How does a small helical protein grip a surface where aromatic rings lie beside charged side chains? It has to cover the oily patches without leaving a charge cut off from water and unpaired. Here a 72-residue minibinder faces that problem on L-fucose mutarotase. Every structure and binding verdict below comes from computation, not experiment.

Target sequence: MLEGIHPLLTGELLLHLDRMGHSDAVVIADAHFPAWGLGARVIDLPGTTTPEVVAAIRTVLPLDDAPGIDLMTSADGEVLDVQQELMDAAGTSIDTTRFVERFAYYEVAKDAYLMVRTGETRKYGNALLRKGVVGHASRS

Starting binder: SEEEELKALVARTKAEIIEMFKELRELNGNFEEFVKLMEEILKKIQNPEHARLMAELLREILEEEKAKAAAQ

Predicted structure:
């Protein structure tokens, strides 16, 4: 635990987030996502939800411009409550969120730099974040 | 033994997963790339928890895809 750093940002997590290059991705995986089989680098944060981990990561990780966040399209195409929470936690809106069909989502996710396994039990509760340029990524 | 029981559980679960791969391919040929990805993962599974999680994921996907087909 470090002063001024979100408590969920452990030393191992911070190391990986720092080493990510521009446009490298981190997947924040719900319990239904096969992170254990897809990911080259996997961190376990049991007992957490995906929105709270996204919020924590977003305190230090800028998002890429297009796309900064991928969510998985739900079975009926609706934006689910957990997905609204994910967009809110990421500081994005539906306009800046890319929705990717489930099967294509796994193909995108397998190339991610990092996966974080959470205890999120709500279906479609995963998010992929792409790292933007540090320092001057703000847009006006 | 416990080790033999765990190996048998993993083997049963893998067989169940293989049947679900067949079901997915029969539902829609567009699942071929997804099934290939899951087959690569299946080859690596030794942990019964991982096998169970994959089986649960595939059952969910099959239920959703069958529901879509029934609604057409």
């Amino acid at each position: 635990m470090l002063e001024g750093i979100h408590p969920l940002l452990t030393g191992e997590l911070l190391l990986h987030l720092d080493r990510m290059g521009h446009s490298d991705a981190v997947v924040i995986a719900d319990a239904h996502f096969p992170a254990w089989g897809l990911g080259a680098r996997v961190i376990d944060l049991p007992g957490t939800t995906t929105p709270e981990v996204v919020a924590a990561i977003r305190t230090v990780l800028p998002l890429d411009d297009a796309p900064g966040i991928d969510l998985m399209t739900s079975a009926d195409g609706e934006v689910l409550d957990v997905q609204q929470e994910l967009m809110d936690a990421a500081g994005t809106s539906i306009d800046t969120t890319r929705f990717v069909e489930r099967f294509a989502y796994y193909e995108v996710a397998k190339d991610a730099y990092l996966m974080v396994r959470t205890g999120e039990t709500r279906k479609y509760g995963n998010a992929l974040l792409r790292k933007g340029v540090v320092g001057h990524a703000s847009r006006s | 033994s416990e080790e033999e029981e765990l190996k048998a559980l993993v083997a049963r679960t893998k067989a169940e997963i293989i049947e679900m791969f067949k079901e997915l391919r029969e539902l829609n040929g567009n699942f071929e790339e997804f099934v290939k990805l899951m087959e690569e993962i299946l080859k690596k599974i030794q942990n019964p928890e991982h096998a169970r999680l994959m089986a649960e994921l595939l059952r969910e996907i099959l239920e959703e895809e069958k529901a879509k087909a029934a609604a057409q």

Each design is made from, and compared with, the best so far, called the working design. Target residues are marked as such; all others belong to the binder.

## Design 1: Ring hydroxyls

What does F31Y+F34Y+L57V do? It ranks far worse. In the starting binder, F31 and F34 on helix 2 meet target F103, F34 also meets target Y106, and L57 on helix 3 covers target P34. Burying new hydroxyls may be costly, but the mutant cannot be placed reliably, so the cause is uncertain.

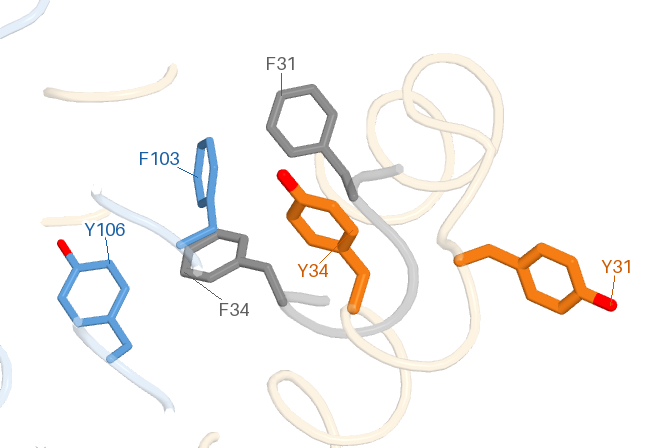
F31Y+F34Y overlaid on the earlier pose near target F103 and Y106, with old side chains gray, new ones orange and target residues blue. In every panel, a dashed line is a polar contact in that particular model; the description keeps to bonds found in a majority of the models.

## Design 2: Moving charges

How does I41E+L57D+K68L fare? Computed binding drops sharply, with no dependable pose. Beforehand, I41 lies against target W36, G37 and L38, while K68 only grazes target A75. Acids at 41 and 57 probably suit their nonpolar surroundings poorly.

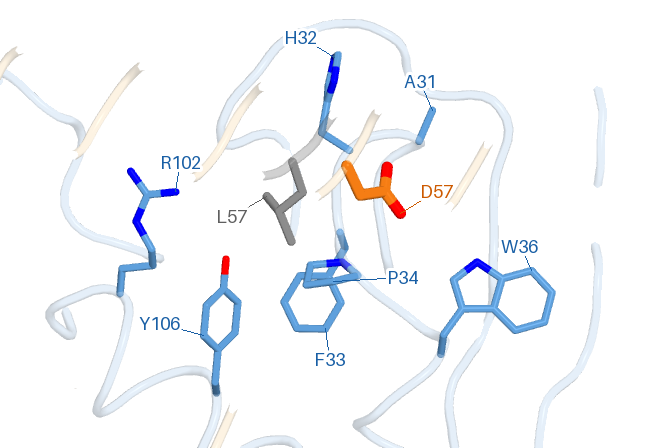
L57D near target P34, W36 and Y106.

## Design 3: Threonine and valine

What follows from N28T+I41V? The design ranks better and becomes the working design. Loop position 28 has no lasting target contact before or after. The smaller V41 still meets target W36, G37 and L38, and L37 gains target K110. Trimming may let helix 2 settle better, though neither mutation is tested alone.

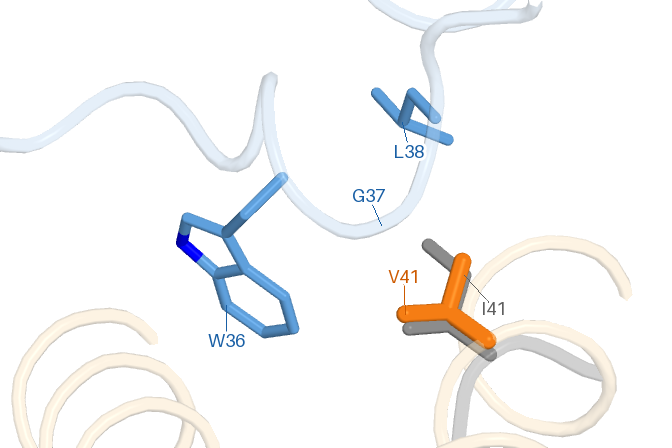
I41V beside target W36, G37 and L38.

## Design 4: Charges on helix 2

Where does E32R+L37E rank? Far worse. Position 32 stays off the interface. L37 touches target L38, Y106 and K110, whereas E37 keeps only the lysine, forming a salt bridge. I45 also loses target W36. The new ion pair apparently cannot repay the lost packing.

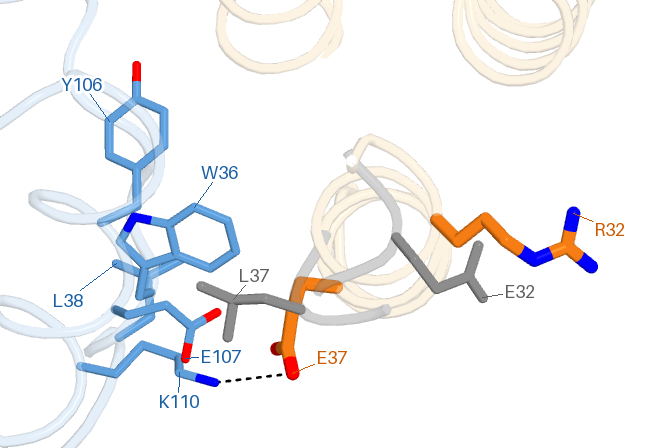
E32R+L37E with target L38, Y106 and K110.

## Design 5: Two acids and a leucine

Which way does E33L+L57F+E60Q move computed binding? Steeply down. L33 removes a like-charge pairing with target E107, and F57 adds target Y106. However, Q60 gives up the salt bridge to target K123, and E64 leaves target A75. The lost charge or the bulkier ring could outweigh the gains.

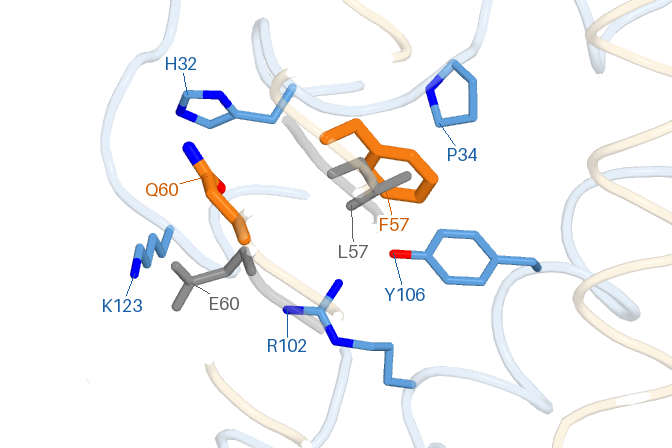
L57F+E60Q near target P34, Y106 and K123.

## Design 6: Shorter side chains

What about F34I+E60D? It ranks worse. I34 still touches target F103 and Y106, and D60 still pairs with target K123. Elsewhere, L37 loses target K110, and I45 and M54 lose target W36, suggesting a shift in how the binder sits.

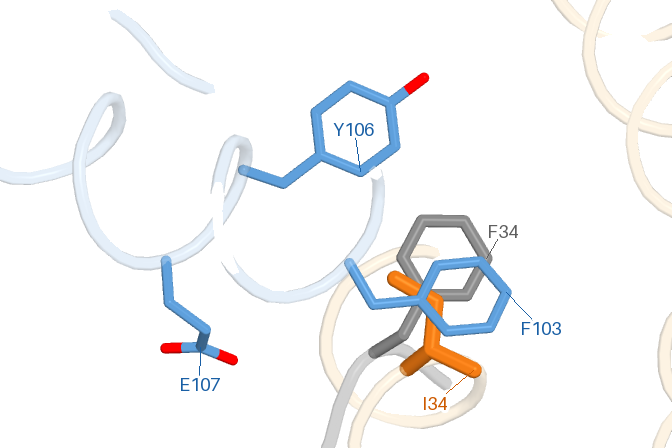
F34I beside target F103, Y106 and E107.

## Design 7: Two helices and a loop

How does F31A+I45T+E60D compare? Computed binding goes up, and this becomes the working design. A31 keeps contact with target F103, which L24 now reaches too, while M38 gains target P34. In the loop, T45 replaces nonpolar contact with a hydrogen bond to target W36. D60 pairs with target R102 as well as K123. Any of these may contribute.

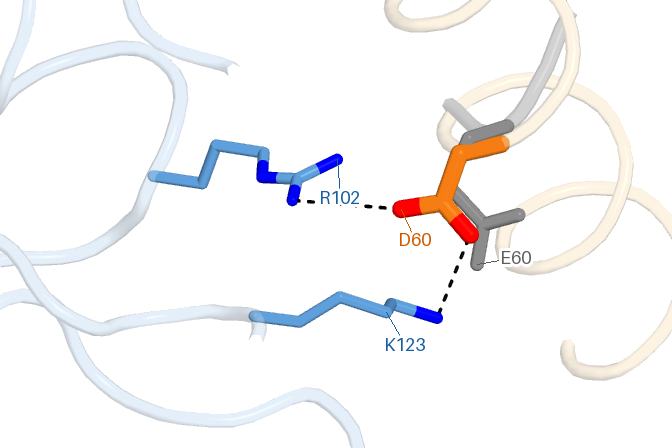
E60D with target R102 and K123.

## Design 8: Leucine to phenylalanine

What happens with L37F+L57F? The design ranks far worse. F57 adds target Y106, but position 37 loses target Y106 and E107, and M38 loses target P34 and L38. Both designs containing L57F fare badly, hinting at crowding, although it never appears alone.

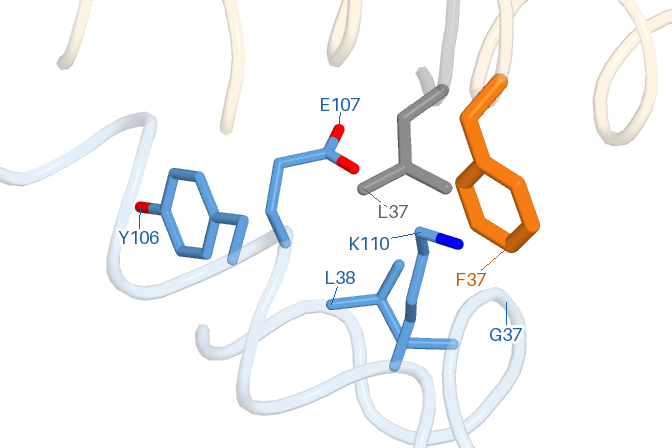
L37F near target L38, Y106 and K110.

## Design 9: Branched side chains

What is the effect of A31T+H50I? Computed binding falls a long way. In the working design, A31 meets target F103 and H50 rests against target W36. Branching near the backbone may strain these helices, but the new pose is too uncertain to supply an explanation.

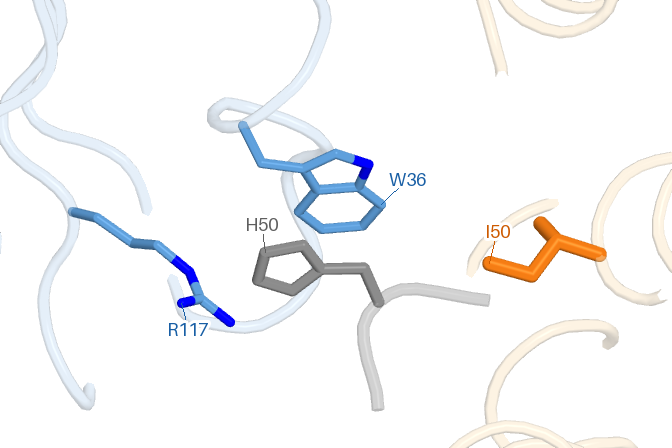
H50I overlaid on the earlier pose near target W36 and R117.

## Design 10: Larger aromatics

How does L24Y+F34W+M38Y rank? Far worse, and without a trustworthy pose. The replaced residues together cover target P34, L38, F103 and Y106. Three larger side chains may overfill this space.

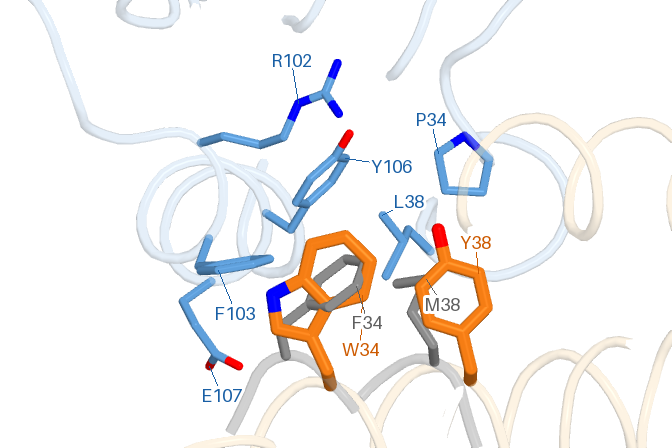
F34W+M38Y overlaid on the earlier pose near target P34, L38, F103 and Y106.

## Design 11: Rings on helix 3

What comes of M54W+D60Y? Computed binding goes far down. M54 only brushes target W36, while W54 contacts target P34, W36 and G37. Y60 hydrogen-bonds to target R102 but forfeits the aspartate's salt bridges, and K44 loses its hydrogen bond to the backbone of target G37. Extra packing seems a poor substitute for those polar links.

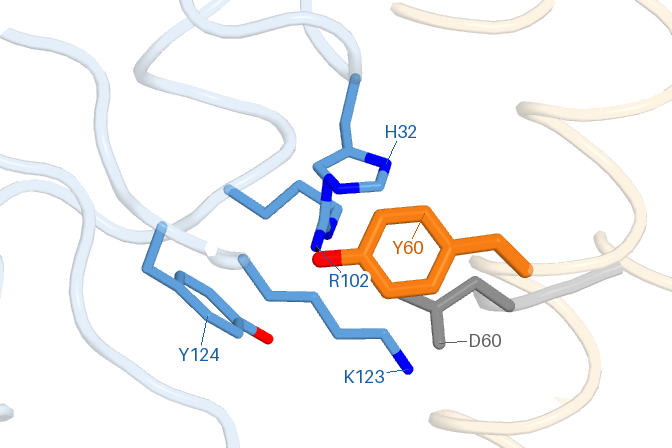
D60Y among target H32, R102, K123 and Y124.

## Design 12: Asparagine and isoleucines

Where does A31N+V41I+T45I land? It ranks far worse. N31 retains target F103 and I41 adds target P34, but I45 cannot hydrogen-bond to target W36. The contacts gained earlier by L24, L37 and M38 vanish, suggesting that small residues here let their neighbors reach the target.

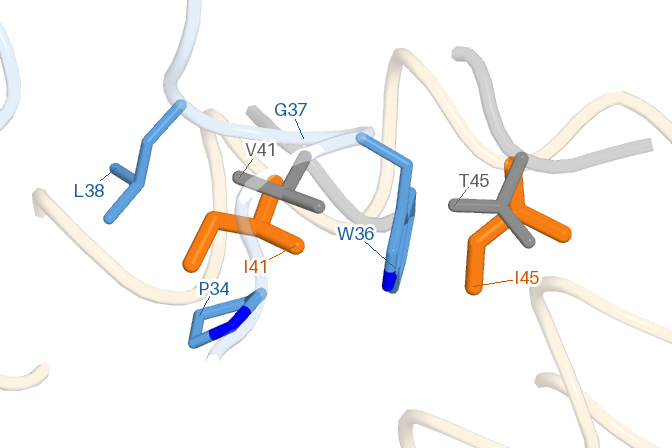
V41I+T45I beside target P34, W36, G37 and L38.

## Design 13: Serine and arginine

What does L57S+D60R change? Computed binding goes down. S57 still meets target P34. R60 trades salt bridges with target R102 and K123 for a hydrogen bond to target H32, plausibly because like charges repel. New contacts, including T28 with target F103, may soften the loss.

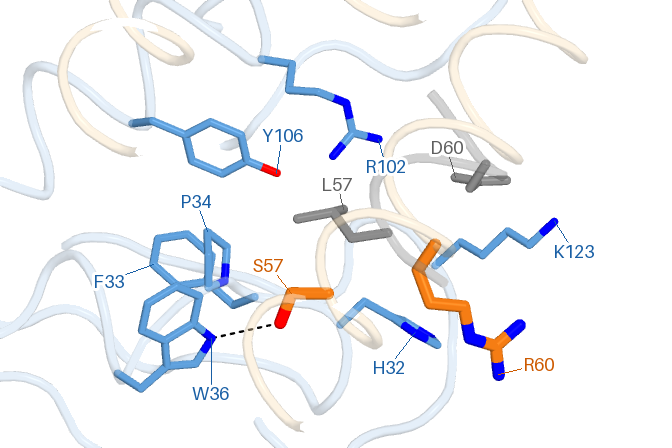
L57S+D60R near target H32, P34, R102 and K123.

## Design 14: Relocating an acid

How does F34E+E64M perform? It ranks far worse, and its placement is unresolved. F34E puts a charge where a ring meets target F103 and Y106. E64M removes the carboxylate that pairs with target R102 and K123 and hydrogen-bonds to target Y124. Either could be responsible.

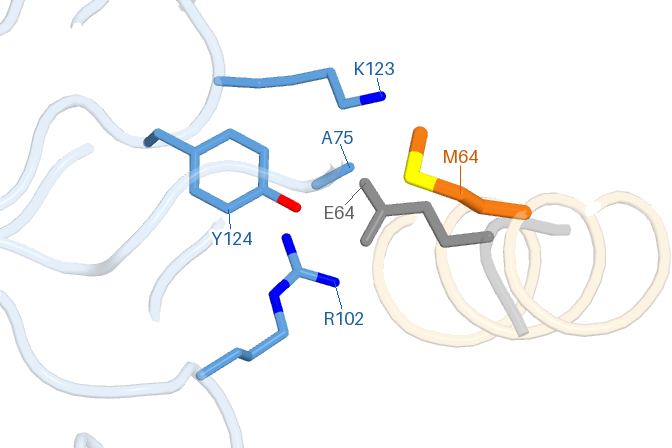
E64M overlaid on the earlier pose near target A75, R102, K123 and Y124.

## Design 15: Nonpolar swaps

What does F34L+M38V+I61L yield? A large fall in computed binding. In the working design, I61 lies against target R102 and F103, while F34 and M38 cover the neighboring nonpolar surface. All three positions stay hydrophobic, so shape probably matters, though no reliable pose shows how.

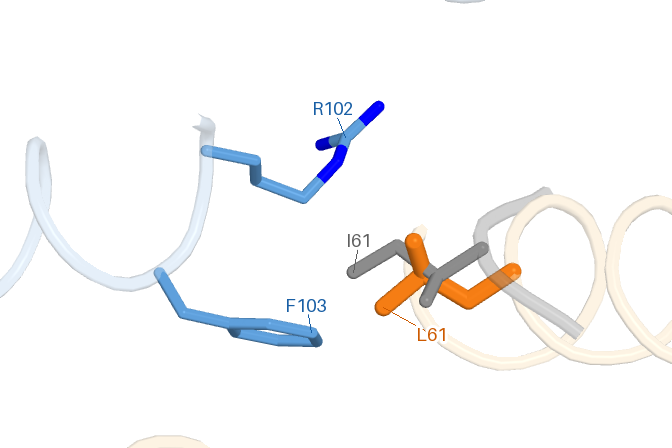
I61L beside target R102 and F103.

## Design 16: Methionine and isoleucine

How does L24M+F34I turn out? It ranks worse. I34 keeps target F103 and Y106, but M24 only skims target F103 and A31 loses it. M38 moves from target P34 to target Y106. Both designs with F34I rank worse, consistent with a preference for the flat ring.

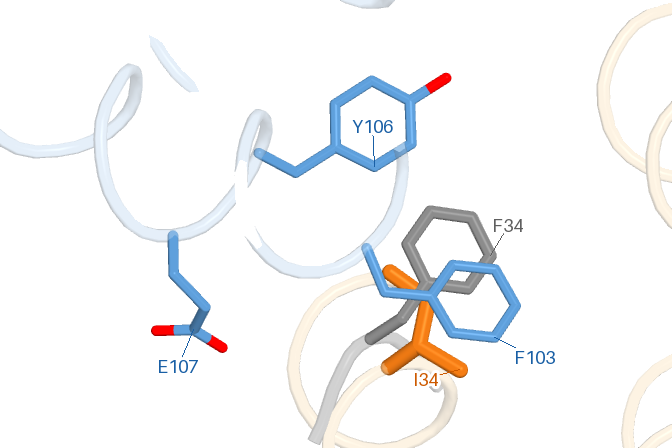
F34I with target F103, Y106 and E107.

## What the predictions favor

The best overall is design 7, which carries N28T+F31A+I41V+I45T+E60D. It ranks far better than the start and has a confidently predicted interface.

Final binder: SEEEELKALVARTKAEIIEMFKELRELTGNAEEFVKLMEEVLKKTQNPEHARLMAELLRDILEEEKAKAAAQ

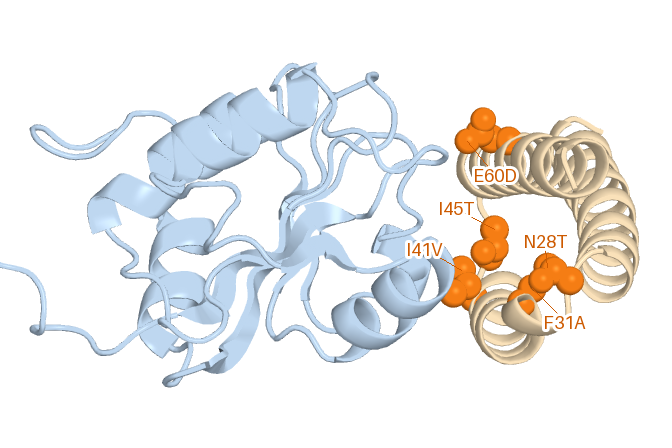
The final complex, with the target pale blue, the binder pale orange and side chains that differ from the start as orange spheres.

Because mutations always come in groups here, preferences at single positions are inferences. The predictions favor a closely fitted nonpolar center: F34 against target F103 and Y106, L24 and I61 around target F103, and L37, M38 and L57 across target P34 and L38.

Around that center, they favor small residues at A31 and V41, with H50 against target W36 and hydrogen bonds from T45 to target W36 and K44 to target G37. On helix 3, they favor the acids D60 and E64 facing target R102 and K123.

They disfavor designs that put acids in the nonpolar center, replace F34, add bulky rings or remove the negative charge at 60 or 64. A new contact is best judged alongside what its neighbors lose.